The target is a bacterial pyridoxamine 5'-phosphate oxidase N-terminal domain-containing protein.

Target sequence: MIDEAVRAVLAQEGSAAFVTQGPGGPHLVATWQSYLRVLDDATLAFPAGGYRKTEENLRAGSPVQMILGAKEPRASGYRLSGRAELQADTPIHAELKQRFPWCRAAVVLHVTQVEKVLG

Starting nanobody, numbered sequentially along the chain: EVQLVESGGGVVQPGGSLRLSCAASGFTVRGSYLYWYRQAAGIERELIASIYDDGSIDYVDSVKGRFTISRDNSENTMYLQMNSLRAEDTGLYYCARTEFLSTYFPDPEIYWGQGTLVTVSS

Structure prediction before any mutation:
């Protein structure tokens, strides 16, 4: 899932935009690619602090689609699809909170599909 | 201008208590993300307590049960009540604030106070 090519994109700074679904329709937010921790070949984690509507949508079981991209050396990008959960008082939350004091919870994204996206 | 001014530090014996204050100006403590950090000599600053915009609170294990973070919205001030103080609590204590520029893209600025010294010694 999260193979060498995807990891190479994550190694570059960029915004990682992702969408959740709620009663008011799709809700688009972002994080920085440098905030994403690859936990294994199908799992990412990143800090949540200002995501209120996103948190509601995730607790209601919303699917997640996330876009990653890099411009150098050549434009490349991926769409990650899956489901996420919010974890508090877990080892990954504690780890993220050391870097990001505003981290109320870790978003743990379980990736079920990776699609290469090109213009 | 955002300012955070700590006070209440001092010298205290082991087992004693101190109450630190963090007076805020240029923003309101209501709805803010606020923190206490401490720094012992030769060590990086350590986050010890957090109070979030909704009033929820986190502590690191080393201070749980001994320290209490709180805020008073009417006085625009955050507090840290420190009880059962130990020698390892000695250090410079900072209050800090993060500000989110957007609810959809978390890239907050961190604002620091200048610190107040706490010395726990016999």
């Amino acid at each position: 899932m999260i193979d060498e090519a995807v990891r190479a994109v994550l190694a570059q700074e960029g915004s990682a935009a992702f969408v959740t679904q709620g009663p008011g329709g799709p809700h688009l937010v972002a994080t920085w690619q440098s905030y994403l921790r690859v936990l294994d070949d199908a799992t990412l984690a990143f800090p949540a602090g200002g995501y209120r509507k996103t948190e509601e949508n995730l607790r209601a079981g919303s699917p997640v689609q996330m876009i990653l991209g890099a411009k150098e050396p050549r434009a490349s990008g991926y769409r990650l699809s899956g489901r996420a959960e919010l974890q508090a008082d877990t080892p990954i939350h504690a780890e993220l909170k050391q870097r990001f004091p505003w981290c109320r919870a870790a978003v743990v994204l379980h990736v079920t599909q990776v699609e290469k996206v090109l213009g | 201008e955002v300012q955070l001014v700590e006070s209440g530090g001092g010298v205290v014996q082991p087992g004693g208590s101190l109450r630190l204050s963090c007076a805020a100006s240029g923003f309101t403590v209501r709805g803010s993300y606020l923190y206490w950090y401490r720094q012992a000599a030769g060590i990086e600053r350590e986050l010890i307590a957090s109070i979030y915009d909704d009033g929820s609170i986190d502590y690191v294990d080393s201070v749980k049960g001994r320290f209490t973070i709180s805020r008073d919205n009417s006085e625009n001030t955050m507090y840290l009540q420190m009880n059962s103080l130990r020698a390892e609590d000695t250090g410079l204590y900072y209050c800090a604030r993060t500000e989110f520029l957007s609810t959809y893209f978390p890239d907050p600025e961190i604002y620091w106070g200048q610190g107040t010294l706490v010395t726990v010694s016999s």

All structures and effects described here are computed predictions, and none has been confirmed by experiment.

The first candidate carries Y35V+F100Q+T103K, and its predicted effect is negative. In the starting nanobody, Y35 in CDR1 rests against target P101 and W102 and hydrogen-bonds to the W102 backbone. In CDR3, F100 covers target G49, G50 and W102, while T103 only grazes the surface. The variant cannot be placed reliably on the target. Removing two aromatic rings from around W102 is a plausible cause, although the mutations cannot be judged separately. The starting sequence remains the working design.

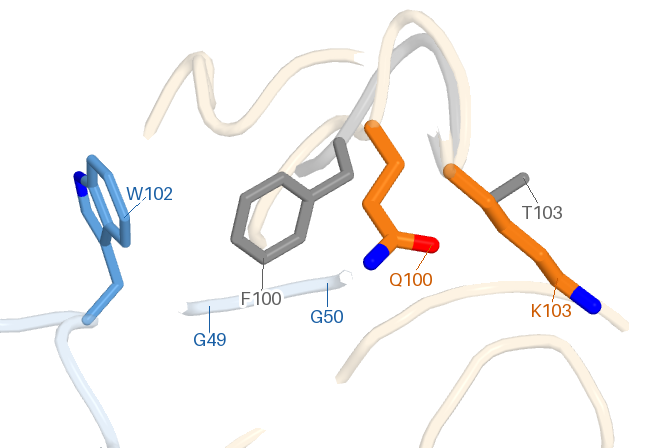
F100Q and T103K near target G49, G50 and W102, with old side chains in gray, new ones in orange and target residues in blue. Each close-up shows one of several predicted models, with close polar atoms joined by dashes; the discussion ignores those that don't recur across predictions.

P108G, in CDR3, has a positive predicted effect. The proline lies against target W102, which the glycine hardly reaches, and binder Y52 also loses its packing there. In exchange, the neighbouring binder residue D107 gains hydrogen bonds to the target's W32 and Y35. Glycine permits backbone angles that proline forbids, which may let the loop present the aspartate more favorably. P108G enters the working design.

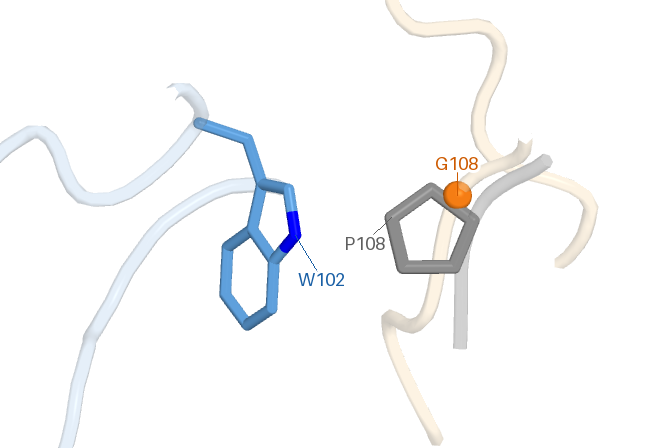
P108G beside target W102.

With S56T, in CDR2, the predicted effect is neutral. Serine has no stable target contact in the working design, and threonine merely brushes target R104. An added methyl group at the margin of the interface apparently matters little, and the serine stays.

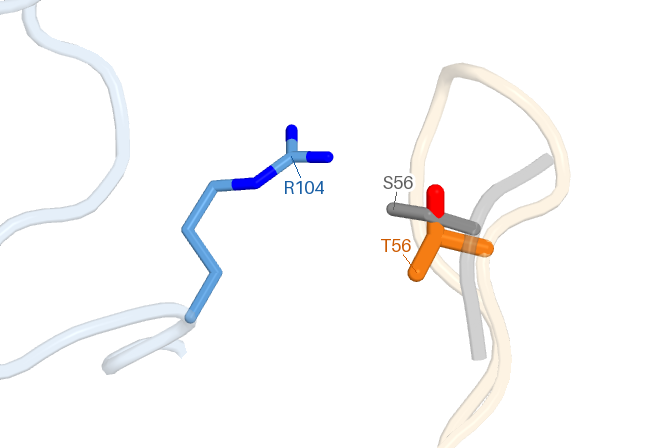
S56T beside target R104.

For I57T, the adjacent CDR2 position, the predicted effect is positive. Neither side chain makes a lasting contact with the target, and the change seen elsewhere is a loss of packing between binder I110 and target P101. The contacts do not explain the gain. I57T is carried forward with P108G.

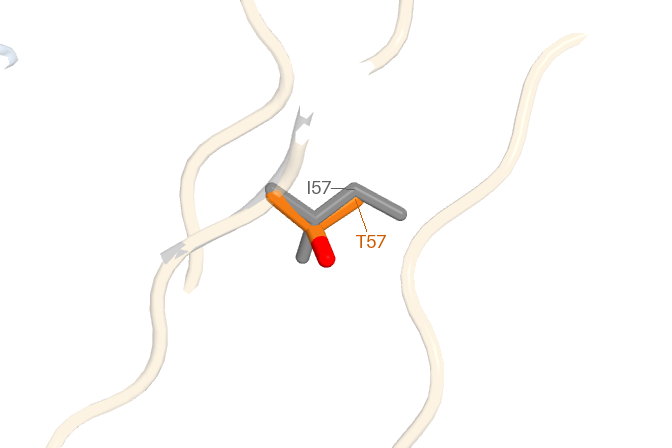
I57T, with no target residue close enough to be drawn.

T98L, near the start of CDR3, gives a negative predicted effect. Both residues sit against target W102, and new contacts appear elsewhere, including a hydrogen bond from binder Y33 to target R52. However, Y33 no longer packs against W102, binder Y35 loses its hydrogen bond to the W102 backbone, and binder F105 leaves target T31. Leucine seems to preserve its own contact while disturbing those of the CDR1 tyrosines, and it is not kept.

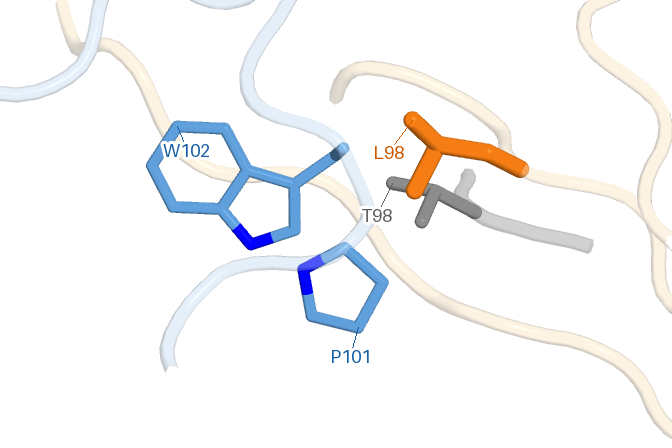
T98L with target P101 and W102.

The predicted effect of Y33D+Y35L+F105W is strongly negative. In the working design, both CDR1 tyrosines lie against target W102 and hydrogen-bond to the target backbone, Y33 at G50 and Y35 at W102. F105, in CDR3, occupies a patch formed by target S15, A30, T31 and W32. No dependable complex emerges for the variant. Aspartate and leucine lack the ring and reach of tyrosine, and tryptophan needs more room than phenylalanine, so any of the three could contribute.

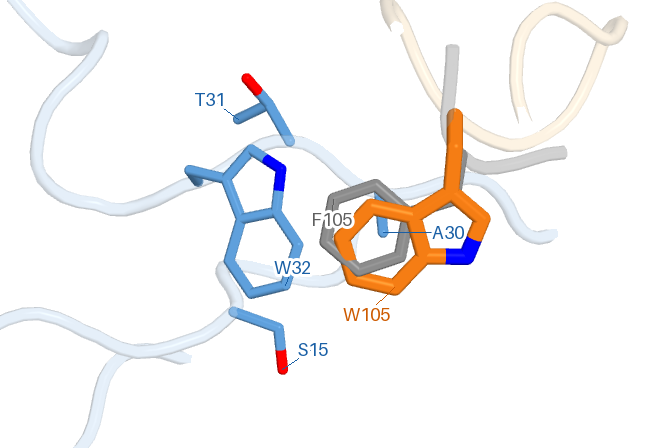
F105W among target S15, A30, T31 and W32.

F105H, made alone, is negative in its predicted effect. Of the phenylalanine's target partners, S15, A30, T31 and W32, histidine retains only T31. The adjacent binder residue Y104 gains a hydrogen bond to target S15 but loses its packing against H27 and its main-chain hydrogen bond with A30. The smaller, more polar ring probably fills the patch less well and unsettles this stretch of CDR3. The phenylalanine is retained.

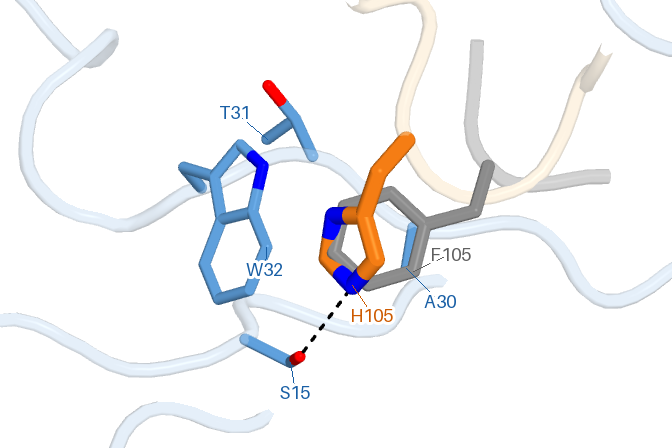
F105H among target S15, A30, T31 and W32.

Y33R+S50Q+T98F alters all three CDRs and has a negative predicted effect. Binder Y33 hydrogen-bonds to the target G50 backbone and packs against W102, whereas R33 bonds to the backbones of G49 and W102 and brings a positive charge close to target R104. Binder Q50 replaces the serine's hydrogen bond to target K97 with packing, and bonds to the P101 backbone. F98 contacts target W102 as the threonine does, but binder Y35 again loses its bond to that residue's backbone. Charge repulsion and the lost hydrogen bonds may outweigh the gains, which include a salt bridge from binder D58 to K97.

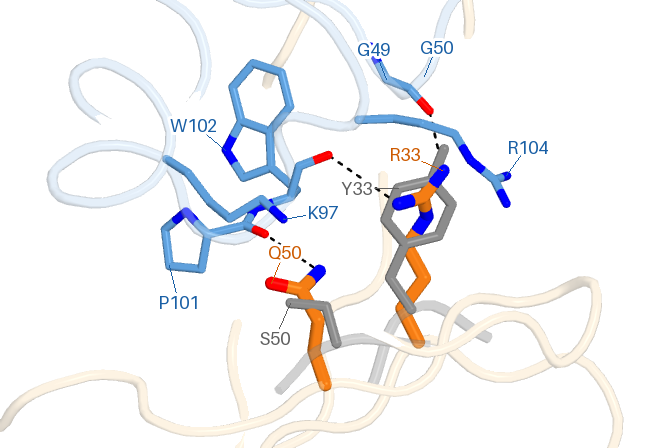
Y33R and S50Q with target G49, G50, K97, P101, W102 and R104.

For T103A+Y104D+P106A, all in CDR3, the predicted effect is large and negative. Before mutation, binder T103 skims the surface, Y104 leans on target H27 and pairs its backbone with that of A30, and P106 lies against target G50 and Y51. The variant has no trustworthy placement. Although aspartate could in principle keep a main-chain bond, losing both the aromatic ring and the proline's rigidity may cost the loop the shape that supports it.

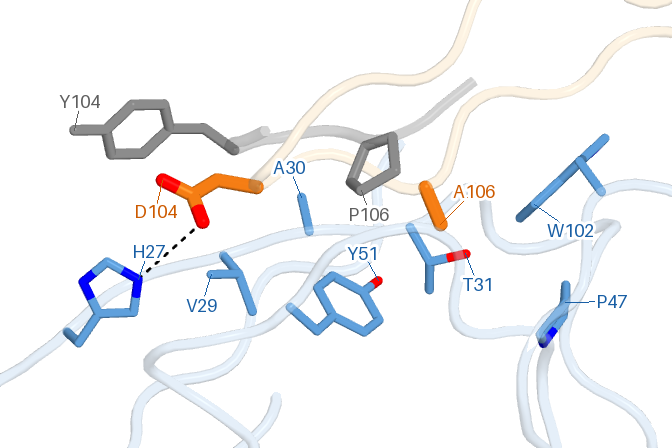
P106A and Y104D with target H27, V29, A30, T31, P47, Y51 and W102.

A negative predicted effect follows Y33I+T98L+T103E. Binder E103 turns a glancing contact into packing and a salt bridge with target R52, and L98 stays against target W102. I33, however, keeps neither the tyrosine's hydrogen bond to target G50 nor its packing against W102. Binder Y35 and the framework residue L47 both come away from target P101, and Y35 loses its bond to W102. One new charge pair apparently cannot compensate for a looser hold on this target loop.

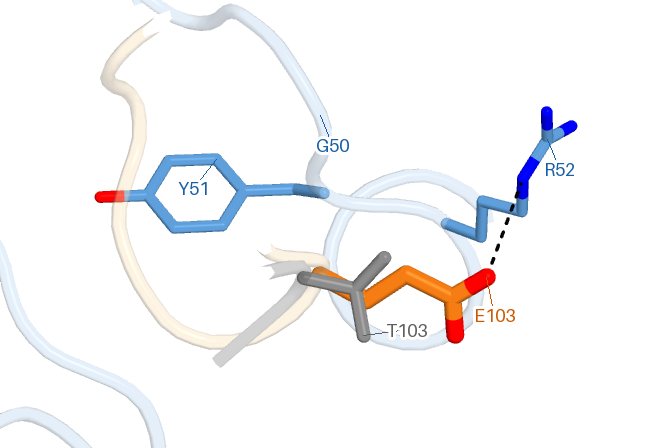
T103E near target G50, Y51 and R52.

T98D+Y104H+P106D has a strongly negative predicted effect. The original binder residues pack against target W102, H27 and the G50–Y51 segment, respectively, and the variant's position is too uncertain to assign new contacts. Both aspartates replace uncharged packing residues, so the cost of burying carboxylates is a reasonable, though unisolated, explanation. The working design still carries only I57T+P108G.

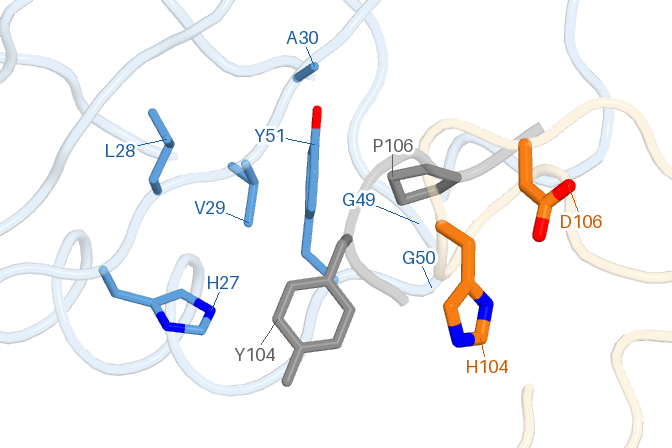
P106D and Y104H, laid onto the working design's pose, with target H27, L28, V29, A30, G49, G50 and Y51.

With S50G, in CDR2, the predicted effect is strongly negative. The serine hydroxyl hydrogen-bonds to target K97, while glycine makes no steady contact. The losses extend into CDR1, where Y33 leaves target W102 and Y35 gives up both its packing against P101 and its bond to the W102 backbone. Binder F100 and P106 find additional packing, without rescuing the candidate. This small serine may help position the neighbouring tyrosines, either through its own hydrogen bond or by keeping its strand less flexible than glycine would.

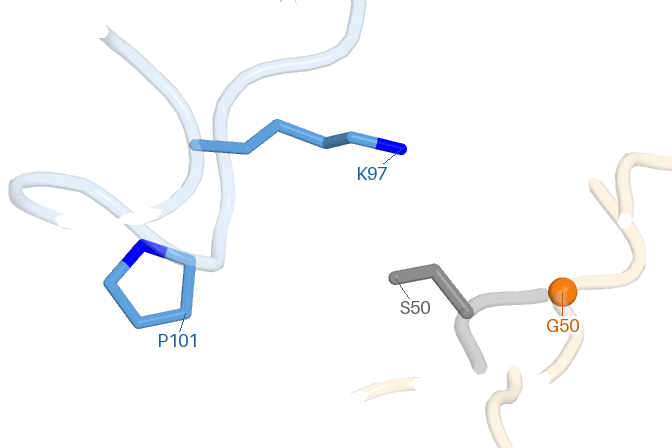
S50G near target K97 and P101.

With D54Y+D58E+T98W, the predicted effect is positive. In CDR2, D54 scarcely reaches target R104, whereas Y54 lies against target R52, a suitable partner for an aromatic ring. Binder E58, one methylene longer than aspartate, turns packing against target K97 into a salt bridge, although it remains near the like-charged target D89. In CDR3, W98 maintains the contact with target W102. Binder Y35 keeps its bond to the W102 backbone and adds one to that of P101, while Y104, F105 and P106 each give up some packing.

Position 98 can therefore hold a large residue, at least in this combination. Survival of the binder Y35 bond distinguishes this candidate from those with leucine or phenylalanine there, but no single mutation can be credited with the gain. All three join the working design.

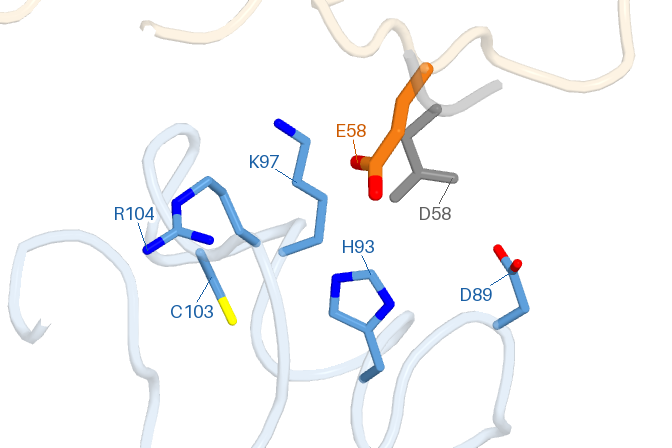
D58E with target D89, H93, K97, C103 and R104.

D53I+T103V+F105W produces a large negative predicted effect. In the working design, D53 in CDR2 forms a salt bridge with target R52, T103 lightly touches target V29 and G50, and F105 sits against target S15, A30 and W32. The variant yields no reliable arrangement of the two proteins. Isoleucine cannot replace the charge pair, and tryptophan may fit the phenylalanine's site poorly, though it is never tested alone.

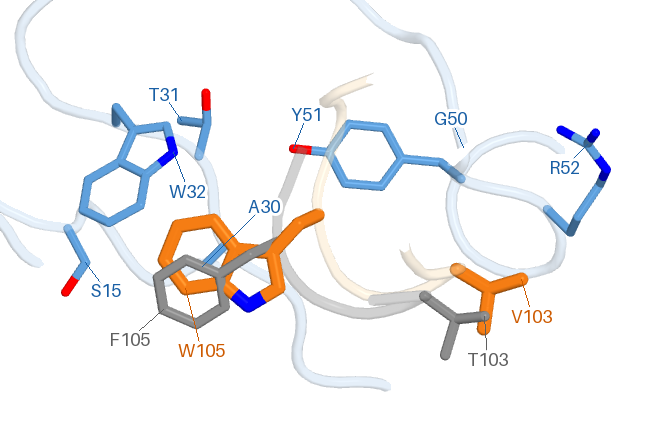
F105W and T103V with target S15, A30, T31, W32, G50, Y51 and R52.

The predicted effect of F105I is strongly negative. Isoleucine keeps contact with target A30 and W32 and adds T31, but no longer reaches S15. Binder Y33 loses its hydrogen bond to the target G49 backbone, and P106 shifts from the target's T31 and Y35 to Y51. Hydrophobicity alone appears insufficient here, perhaps because a branched side chain cannot reproduce the length and flat face of a phenyl ring.

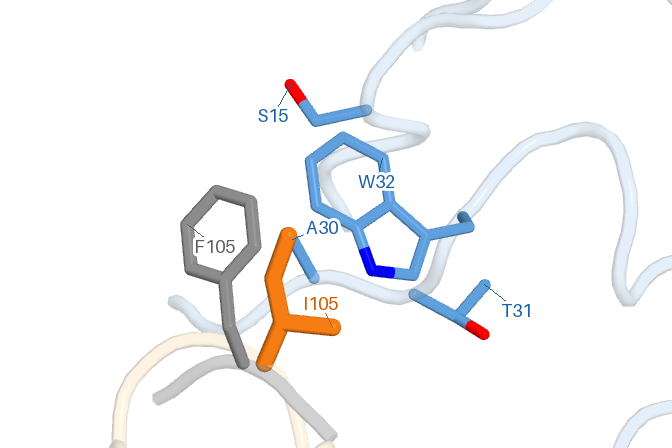
F105I among target S15, A30, T31 and W32.

F105L likewise has a strongly negative predicted effect. Leucine touches target A30, T31 and W32 and misses S15. Binder Y33 moves its backbone partner from target G49 to G50 and loses its packing against R104. Because leucine branches further from the backbone than isoleucine yet also fares badly, the missing ring is a likelier cause than the branch position.

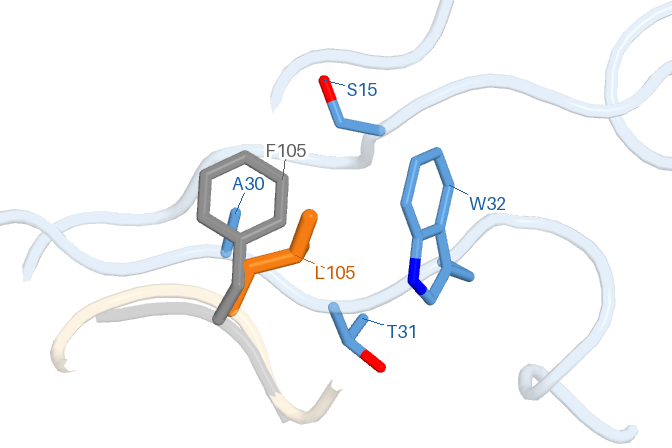
F105L among target S15, A30, T31 and W32.

For D53E+T103S+F105L, the predicted effect is again large and negative. Binder E53 forms its salt bridge with target R104 in place of R52, and binder Y54 loses its contact with R52. S103 remains peripheral, just brushing target G50, and L105 once more trades target S15 for T31. F105L is strongly unfavorable alone and could account for the outcome, so the two conservative mutations can only be said not to rescue it.

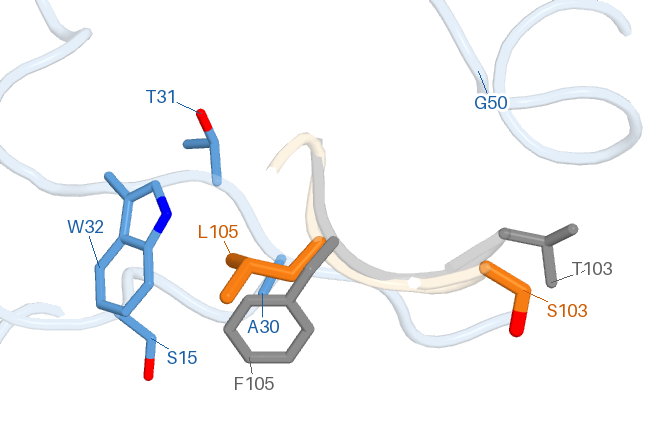
F105L and T103S with target S15, A30, T31, W32 and G50.

The best design overall carries D54Y+I57T+D58E+T98W+P108G. Relative to the starting nanobody its predicted effect is strongly positive, and its interface is modelled with moderate confidence.

Final sequence: EVQLVESGGGVVQPGGSLRLSCAASGFTVRGSYLYWYRQAAGIERELIASIYDYGSTEYVDSVKGRFTISRDNSENTMYLQMNSLRAEDTGLYYCARWEFLSTYFPDGEIYWGQGTLVTVSS

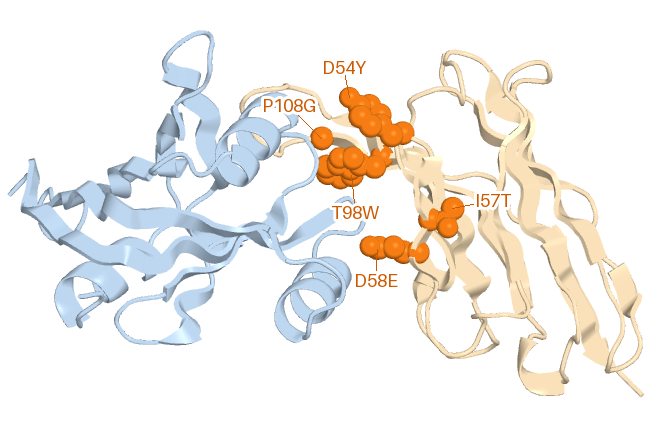
The final complex, with the target in pale blue, the binder in pale orange and side chains that differ from the start as orange spheres.

Against this target, the predictions favor a binder that surrounds target W102 with rings, here Y33, Y52, W98, F100 and P106, and that hydrogen-bonds to the P101–W102 backbone through binder Y35. Every modelled complex in which that tyrosine loses its bond to W102 fares worse. At the target patch formed by S15, A30 and W32, they favor phenylalanine at binder position 105, beside the main-chain bond from binder Y104 to A30. The target's basic residues are best met by serine at 50 and glutamate at 58 for K97, and by aspartate at 53 and tyrosine at 54 for R52, although only the serine is tested in isolation. Glycine at 108 and threonine at 57 are preferred despite making little or no contact.

The predictions disfavor histidine or branched aliphatic residues at binder position 105, glycine at 50 and leucine at 98. They also argue against combinations that remove the CDR1 tyrosines or replace binder Y104 and P106 together, and against new contacts gained at the expense of the hold on target P101 and W102.